Shaping a helical minibinder for a Methylobacterium surface protein

A protein surface that mixes hydrophobic and polar groups poses a chemical problem: a binder must cover the greasy parts while replacing the hydrogen bonds that the polar parts give up with their water. Here that surface belongs to an RT0821/Lpp0805 family surface protein from Methylobacterium, possibly just one domain of it. Every structure and binding outcome below is a computer prediction, not a measurement.

Target sequence: MPLSLPGLDQEDWRRAHGVLGLALEPSGNGLRVRWDNPTTGRKGSIAPVALPIVREGRICRAFLATVEEAQRTAQVRGMACQQAGDDWEVTELER

Starting binder, 65 residues: MRRPLSDFELYEIYFRLRRLIRAGDARGAARLYRRAEELIAGMPERSPLADLIDKAWERFLRRRQ

A model of the two together, with the target as the first chain:
């Protein structure tokens, strides 16, 4: 089971994970990409906080994630690396 | 000396190459691959992206046999 953002259920996580590529690839131009889950009312965003690097044969990039629910907002820093194909895997999360 | 700009262009080429391969655009992919080879050849040291770019291109060629 790969690392996941805190406080998210499985569908929240799928939606957040689905925007990793948009946020972290160069075509995203460093902009924050939002996601939301209408069923849970949770929303968030992912933005890169560093340039891409190559680590152990993979392209990796540091990011800042936000998670919002009602009046609460949480921020989590992490690292994601691109797997074979076009998927990104979260490899580190800081509390 | 002035490596960061060339490395950045290779990152852009790599991601574009992956998208063109996924879309089946062989001509566009070949053009970007040739551009990547030019950048790599002009660098004083081999870029860490070079192997990734070559592997993506080789995989594409094998699928098209």
């Amino acid at each position: 089971m790969p690392l996941s953002l805190p406080g998210l259920d499985q569908e929240d996580w799928r939606r957040a994970h689905g925007v990793l590529g948009l946020a972290l690839e160069p075509s995203g131009n460093g902009l924050r990409v939002r996601w939301d889950n209408p069923t849970t009312g949770r929303k968030g965003s992912i933005a890169p906080v560093a340039l891409p690097i190559v680590r152990e044969g993979r392209i990796c990039r540091a990011f800042l994630a936000t998670v919002e629910e009602a009046q609460r907002t949480a921020q989590v820093r992490g690292m994601a690396c691109q797997q074979a194909g076009d998927d990104w895997e979260v490899t580190e999360l800081e509390r | 000396m002035r490596r960061p700009l060339s490395d950045f262009e290779l990152y852009e080429i790599y991601f574009r190459l992956r998208r063109l391969i996924r879309a089946g655009d062989a001509r566009g992919a070949a053009r970007l691959y040739r551009r990547a080879e030019e950048l790599i050849a002009g660098m004083p040291e081999r870029s860490p992206l070079a192997d990734l770019i070559d592997k993506a291109w080789e995989r594409f060629l094998r699928r098209r046999q």

The starting design, for which no reliable bound arrangement is predicted, is the first baseline. Each variant is built on the current baseline and compared with it. Changed residues always belong to the binder.

With Phe8 to Tyr, Tyr11 to Phe and Arg18 to Leu, all in helix 1, the binder is predicted to hold the target more firmly. A defined complex appears. Tyr8 hydrogen-bonds to the target's Asn29 and lies against its Leu51 and Pro52, Phe11 meets target Pro26, Pro52 and Ile59, and Leu18 covers target Gly85. Nonpolar rings plausibly suit this proline-rich patch, though no change can take sole credit. This becomes the baseline.

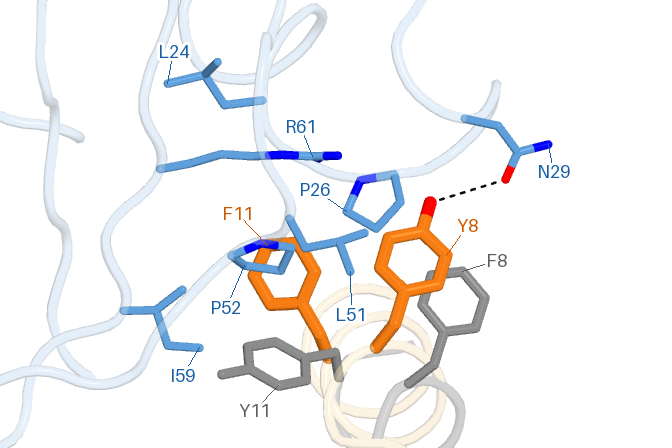
Tyr11 to Phe and Phe8 to Tyr near target Pro26, Asn29, Leu51, Pro52 and Ile59, with old side chains gray, new ones orange and target residues blue. In every panel, a dashed line is a polar contact in that particular model; some don't hold up in repeat predictions, and the text doesn't count them.

If you make Tyr8 to Asn, Phe11 to Ile, Leu52 to Ser and Arg59 to Phe, predicted binding drops steeply, and no dependable complex remains. Both rings on the target's prolines are removed. In helix 3, so are a leucine touching target Val54, Gly57 and Ile59 and an arginine paired with target Asp86. Any of these losses could matter, and the baseline stays.

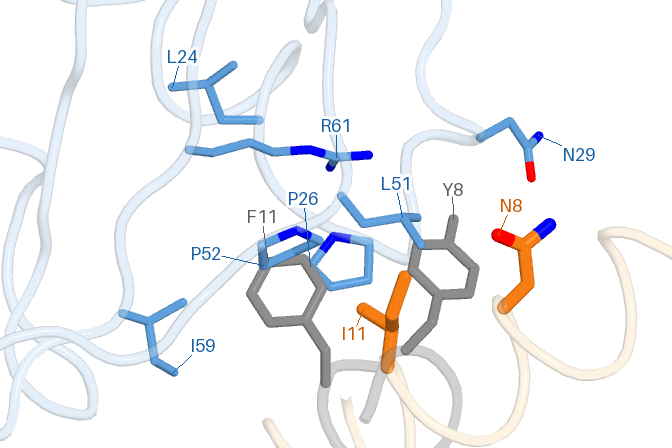
Phe11 to Ile and Tyr8 to Asn near target Pro26, Leu51, Pro52 and Ile59.

If Leu49 to Arg is applied in helix 3, binding is expected to fall sharply. The leucine rests on the target's Val54 and Ile59, whereas the arginine variant finds no settled position. Burying a charge against those hydrocarbon side chains is probably too costly, and Leu49 stays.

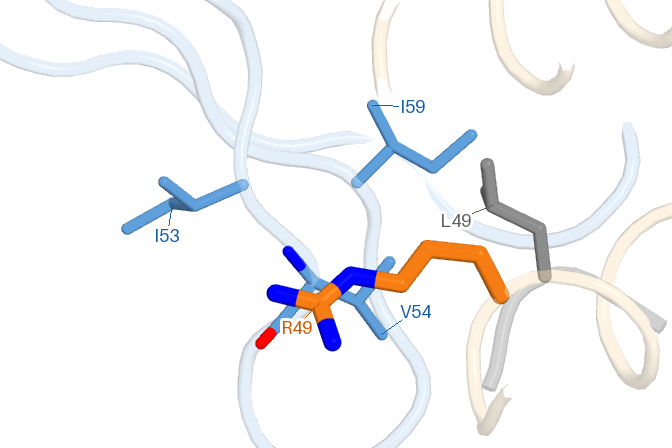
Leu49 to Arg beside target Ile53, Val54 and Ile59.

As for Leu18 to Glu, the binder ends up with about the same predicted binding. Contact moves from target Gly85 to neighbouring Ala84. The binder's Arg22 gains a hydrogen bond to the Gly85 backbone, but it and binder Arg59 lose their salt bridges. This loop-facing position may be exposed enough to tolerate a charge. The change is not kept.

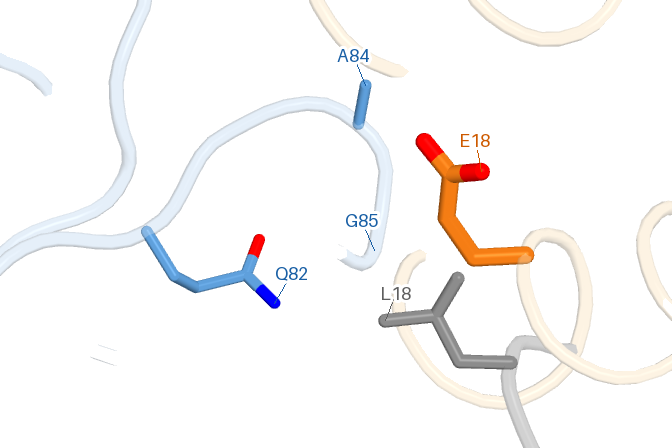
Leu18 to Glu beside target Gln82, Ala84 and Gly85.

Basically, Leu52 to Trp pushes predicted binding far downward. Leucine fits against the target's Val54, Gly57 and Ile59, but with tryptophan the model cannot place the binder convincingly. The large indole probably lacks room here, so the baseline is unchanged.

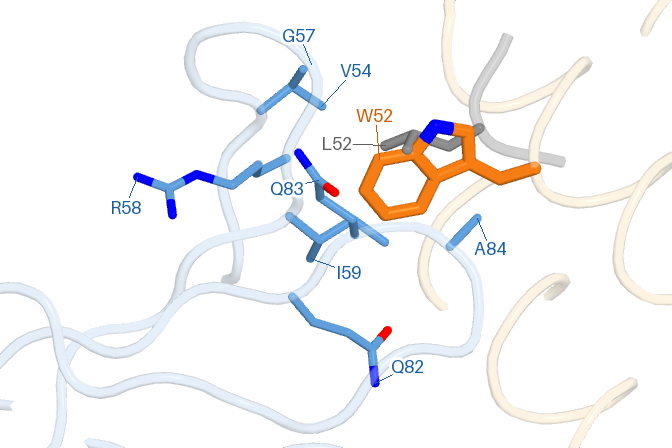
Leu52 to Trp near target Val54, Gly57 and Ile59.

Under Leu49 to Phe, modelled binding is better. The ring retains the target's Val54 and Ile59 and also reaches its Pro52. The binder shifts, bringing Phe11 against target Glu25 while giving up some contacts, including the hydrogen bond from binder Tyr14 to target Gln82. Broader coverage of the hydrophobic strand surface seems to outweigh those losses. Phe49 joins the baseline.

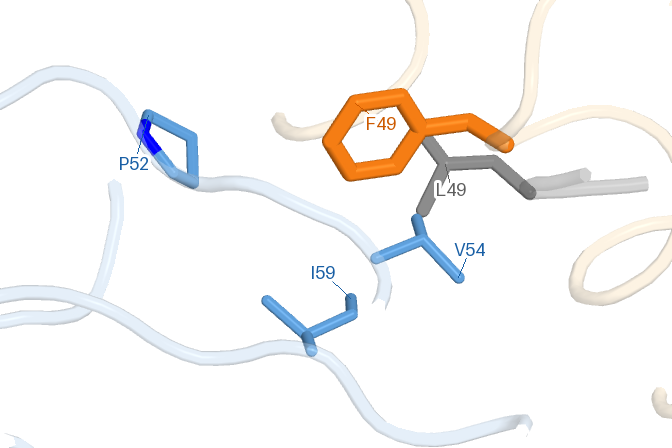
Leu49 to Phe beside target Pro52, Val54 and Ile59.

With Arg3 to Ile, Tyr8 to Val and Phe49 to Trp, the computed hold on the target is much weaker, and the docking becomes uncertain. Arg3, in a loop, has no lasting target contact to lose. Likelier causes are valine falling short of target Leu51 and Pro52, or tryptophan overcrowding the space that Phe49 fills. None is kept.

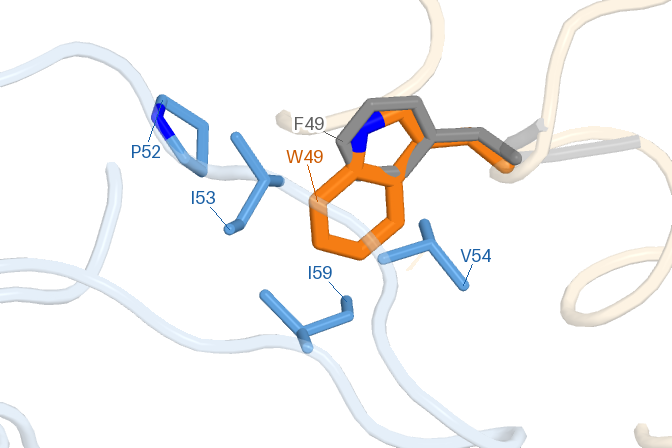
Phe49 to Trp beside target Pro52, Ile53, Val54 and Ile59.

If you make Leu52 to Ala, predicted binding goes up. Alanine touches only the target's Ile59, letting go of Val54 and Gly57. Meanwhile binder Tyr14 regains its hydrogen bond to target Gln82, and Leu18 returns to target Gly85. A smaller side chain may let the helices settle closer, which also fits the tryptophan result. Ala52 is carried forward.

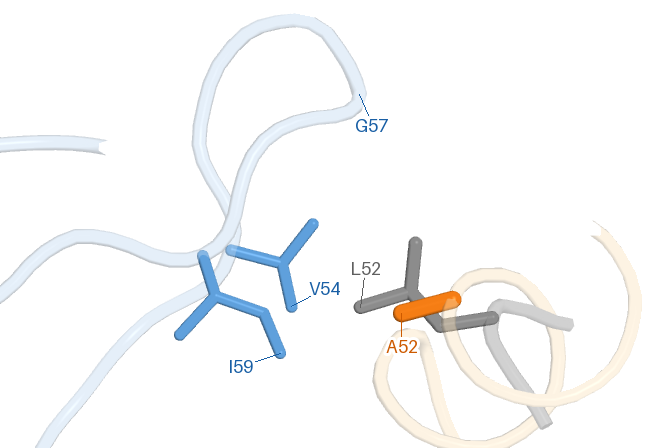
Leu52 to Ala beside target Val54, Gly57 and Ile59.

If Tyr8 to Asp, Phe11 to Trp, Pro48 to Val and Phe49 to Met are applied, binding is expected to fall a long way. The binder shifts. Asp8 only grazes target Leu51, Trp11 leaves target Glu25 and Pro26, and Met49 makes no sustained contact, although Val48 still meets target Val54. Disturbing three aromatic anchors together is the likely cost, and the baseline stands.

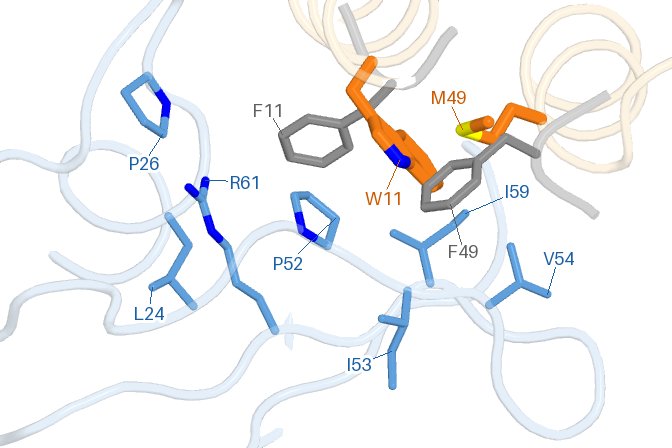
Phe11 to Trp and Phe49 to Met near target Pro26, Pro52, Val54 and Ile59.

As for Leu18 to Phe, Arg22 to Tyr and Arg59 to Lys, the binder is predicted to end up binding worse. Phe18 adds contact with target Ala84, but Tyr22 loses arginine's hydrogen bond to the target's Gly85 backbone. Lys59 preserves the salt bridge to target Asp86 without the bond to the Ala84 backbone. Those lost bonds may explain the decline, and the variant is set aside.

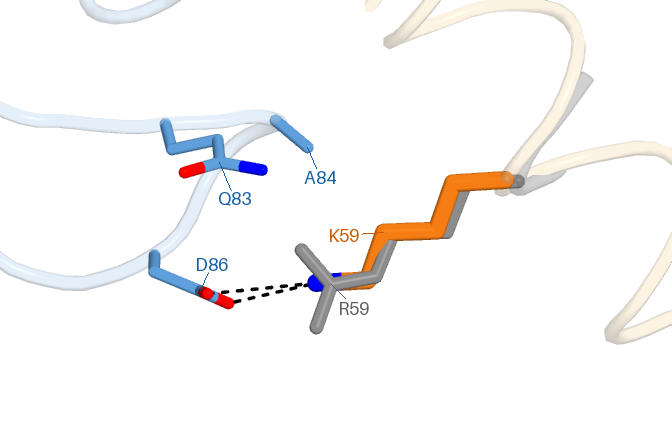
Arg59 to Lys beside target Gln83, Ala84 and Asp86.

Basically, combining Tyr14 to Glu, Phe15 to Leu, Lys55 to Glu and Ala56 to Pro sends predicted binding steeply downward, with no credible complex. In the baseline, Tyr14 bonds to target Gln82 and the Ala84 backbone, while Phe15 lies against target Glu25, Pro26, Gln82 and Trp88. Positions 55 and 56 hardly reach the target, but proline could distort helix 3. The causes cannot be separated, and nothing is kept.

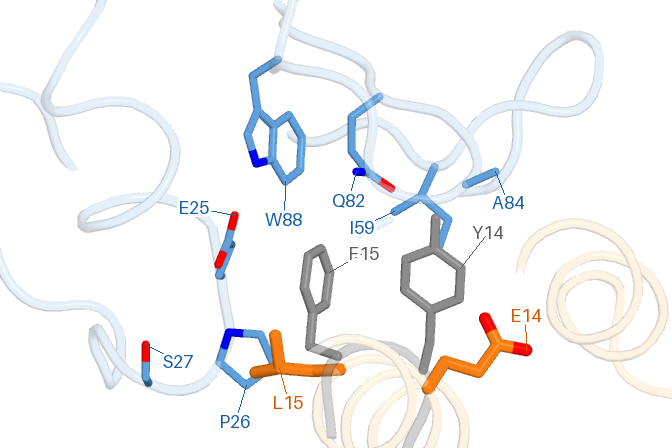
Tyr14 to Glu and Phe15 to Leu near target Pro26, Gln82, Ala84 and Trp88.

Under Phe15 to Tyr, modelled binding is worse. The ring still touches target Glu25, Pro26 and Trp88, and tyrosine adds hydrogen bonds to target Gln82 and Trp88. These contacts do not explain the decline, so Phe15 stays despite the apparent gains.

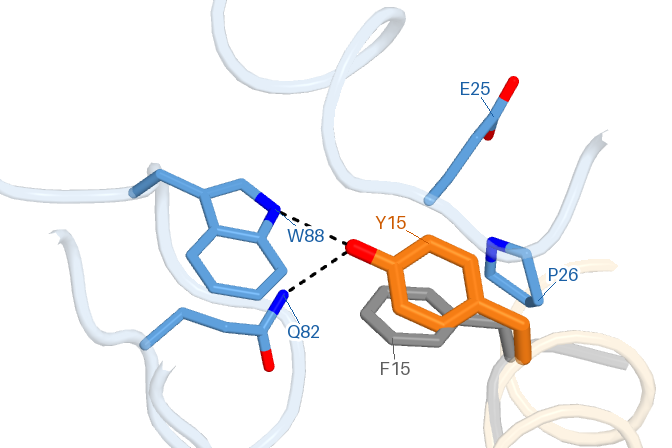
Phe15 to Tyr beside target Glu25, Pro26, Gln82 and Trp88.

With Tyr14 to Lys, Phe15 to Tyr, Gly42 to Arg and Lys55 to His, the binder is predicted to grip more firmly. Lys14 hydrogen-bonds to target Gln82 and the backbone of Gln83 and Gly85, a natural role for a flexible amine beside a loop. Tyr15 bonds to target Gln82 and Trp88, His55 rests on target Ala84, and Arg42 in helix 2 makes no regular contact. Binder Tyr8 gains a bond to the target's Pro26 backbone, while binder Arg59 loses its polar links. Since Tyr15 alone hurts, the gain presumably needs one or more of its companions. All four enter the baseline.

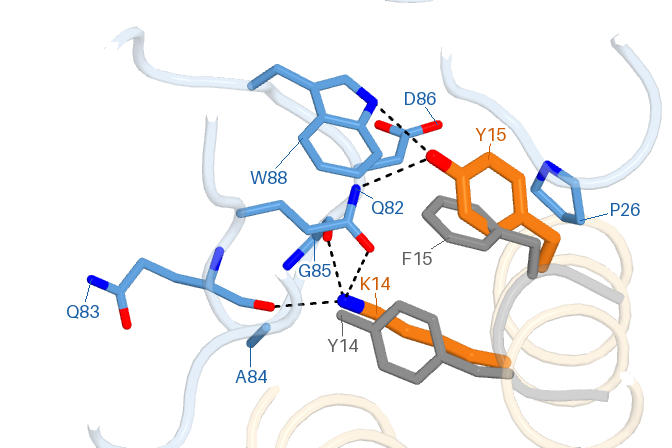
Phe15 to Tyr and Tyr14 to Lys near target Gln82, Gln83, Gly85 and Trp88.

If you make Phe11 to Tyr, Lys14 to Tyr and Tyr15 to Arg, computed binding plunges and the binder has no clear resting place. The changes put a hydroxyl into a largely nonpolar contact, remove the amine at the target's loop, and take away the ring bonded to target Gln82 and Trp88. Each is a plausible cause, and the baseline holds.

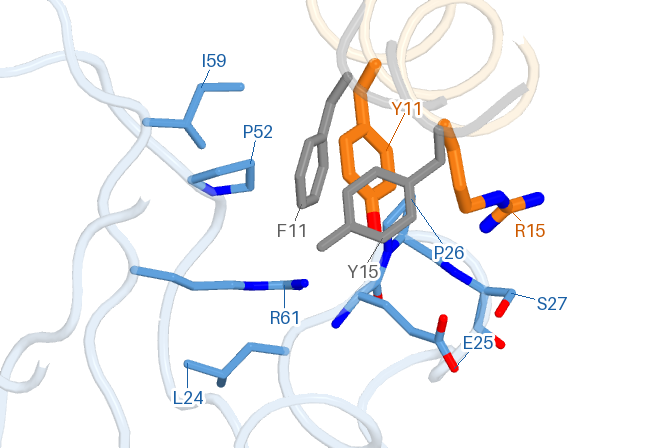
Phe11 to Tyr and Tyr15 to Arg near target Glu25, Pro26, Pro52 and Ile59.

If Tyr8 to Phe, Phe11 to Tyr and Lys14 to Tyr are applied, predicted binding goes down heavily. Phe8 loses target Leu51 and the bond to the Pro26 backbone. Tyr11 bonds to the target's Leu24 backbone but leaves Trp88, and Tyr14 exchanges bonds to the target's Gln83 and Gly85 backbone for one to Ala84. Tyr14 serves in earlier baselines, so the combination may be at fault. It is not kept.

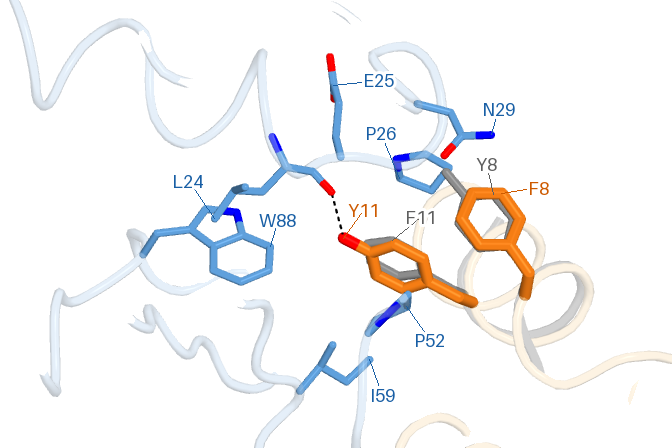
Phe11 to Tyr and Tyr8 to Phe near target Leu24, Pro26, Pro52 and Trp88.

As for Phe49 to Leu, the binder ends up far weaker in the model, without a trustworthy placement. The ring spans target Pro52, Ile53, Val54 and Ile59. Leucine suffices in an earlier baseline, but with binder position 52 now trimmed to alanine, this patch may depend more on the larger side chain. Phe49 stays.

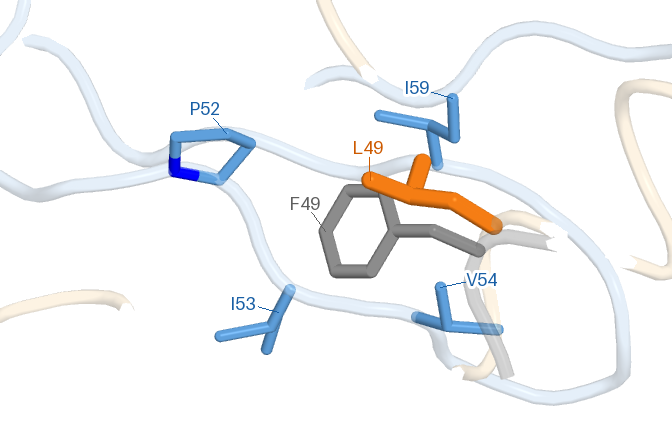
Phe49 to Leu beside target Pro52, Ile53, Val54 and Ile59.

Basically, Leu18 to Ser pushes expected binding sharply downward. Serine still touches target Gly85 but not Asp86. Despite some new contacts nearby, binder Lys14 loses its bond to the target's Gln83 backbone, and Tyr15 loses those to target Gln82 and Trp88. Since glutamate is tolerated here earlier, lost side-chain length may matter more than polarity. Leu18 stays.

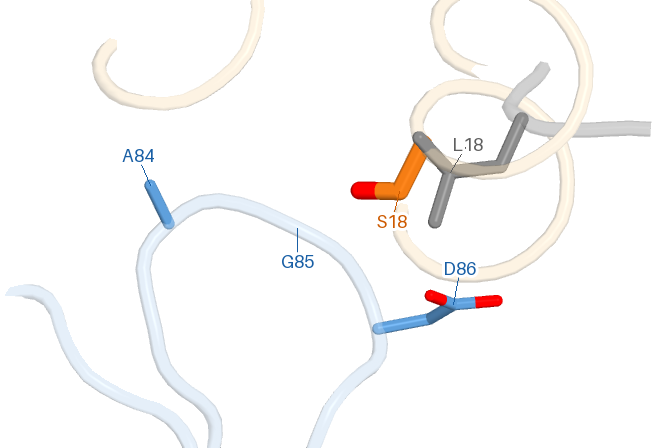
Leu18 to Ser beside target Ala84, Gly85 and Asp86.

Under Tyr8 to Leu, Phe11 to Tyr and Lys14 to Tyr, predicted binding is much worse, and no reliable complex forms. The otherwise identical variant with Phe8 does retain a defined position, suggesting that a ring at 8 helps seat the binder on the target's prolines. The baseline stays.

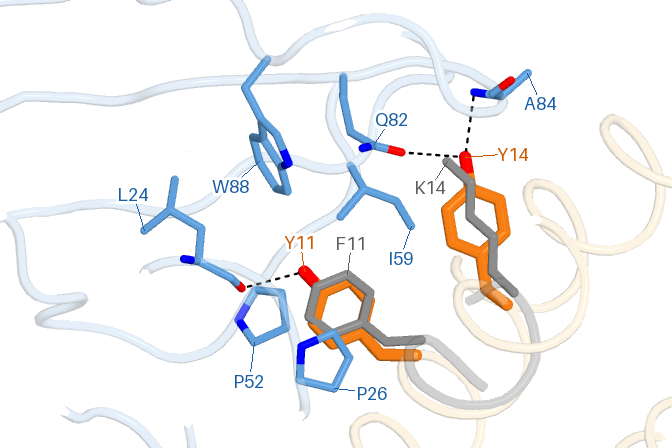
Phe11 to Tyr and Lys14 to Tyr near target Pro26, Pro52, Gln82 and Trp88.

The best design overall is therefore the baseline that introduces Lys14, Tyr15, Arg42 and His55 alongside Tyr8, Phe11, Leu18, Phe49 and Ala52. Its interface is confidently modelled, and it is predicted to bind far better than the start.

Final sequence: MRRPLSDYELFEIKYRLLRLIRAGDARGAARLYRRAEELIARMPERSPFADAIDHAWERFLRRRQ

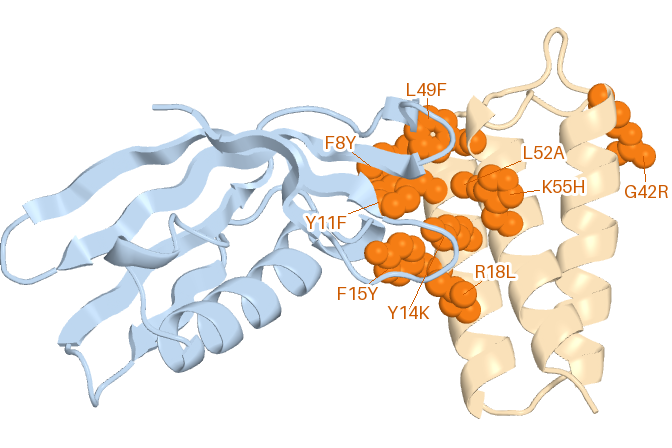
The whole final complex, with the target pale blue, the binder pale orange and side chains that differ from the start as orange spheres.

For this target, the predictions favor aromatic cover over its prolines and hydrophobic strand residues: binder Tyr8 and Phe11 around target Pro26 and Pro52, and Phe49 across target Val54 and Ile59, with a small alanine at binder position 52. Toward the target's stretch from Gln82 to Trp88, they favor hydrogen-bond donors, with Lys14 and Tyr15 adopted as part of a set and a side chain of leucine's reach at 18. In the final model, binder Arg22 also pairs with target Asp86, and His55 and Arg59 flank target Ala84.

The predictions disfavor a charge at binder position 49, shrinking that ring once Ala52 is present, tryptophan at 52 and serine at 18. Variants that replace Tyr8 or Phe11 all fare poorly, though always with other changes present. An added hydrogen bond is no guarantee of a predicted gain, so each side chain is best judged together with its neighbours.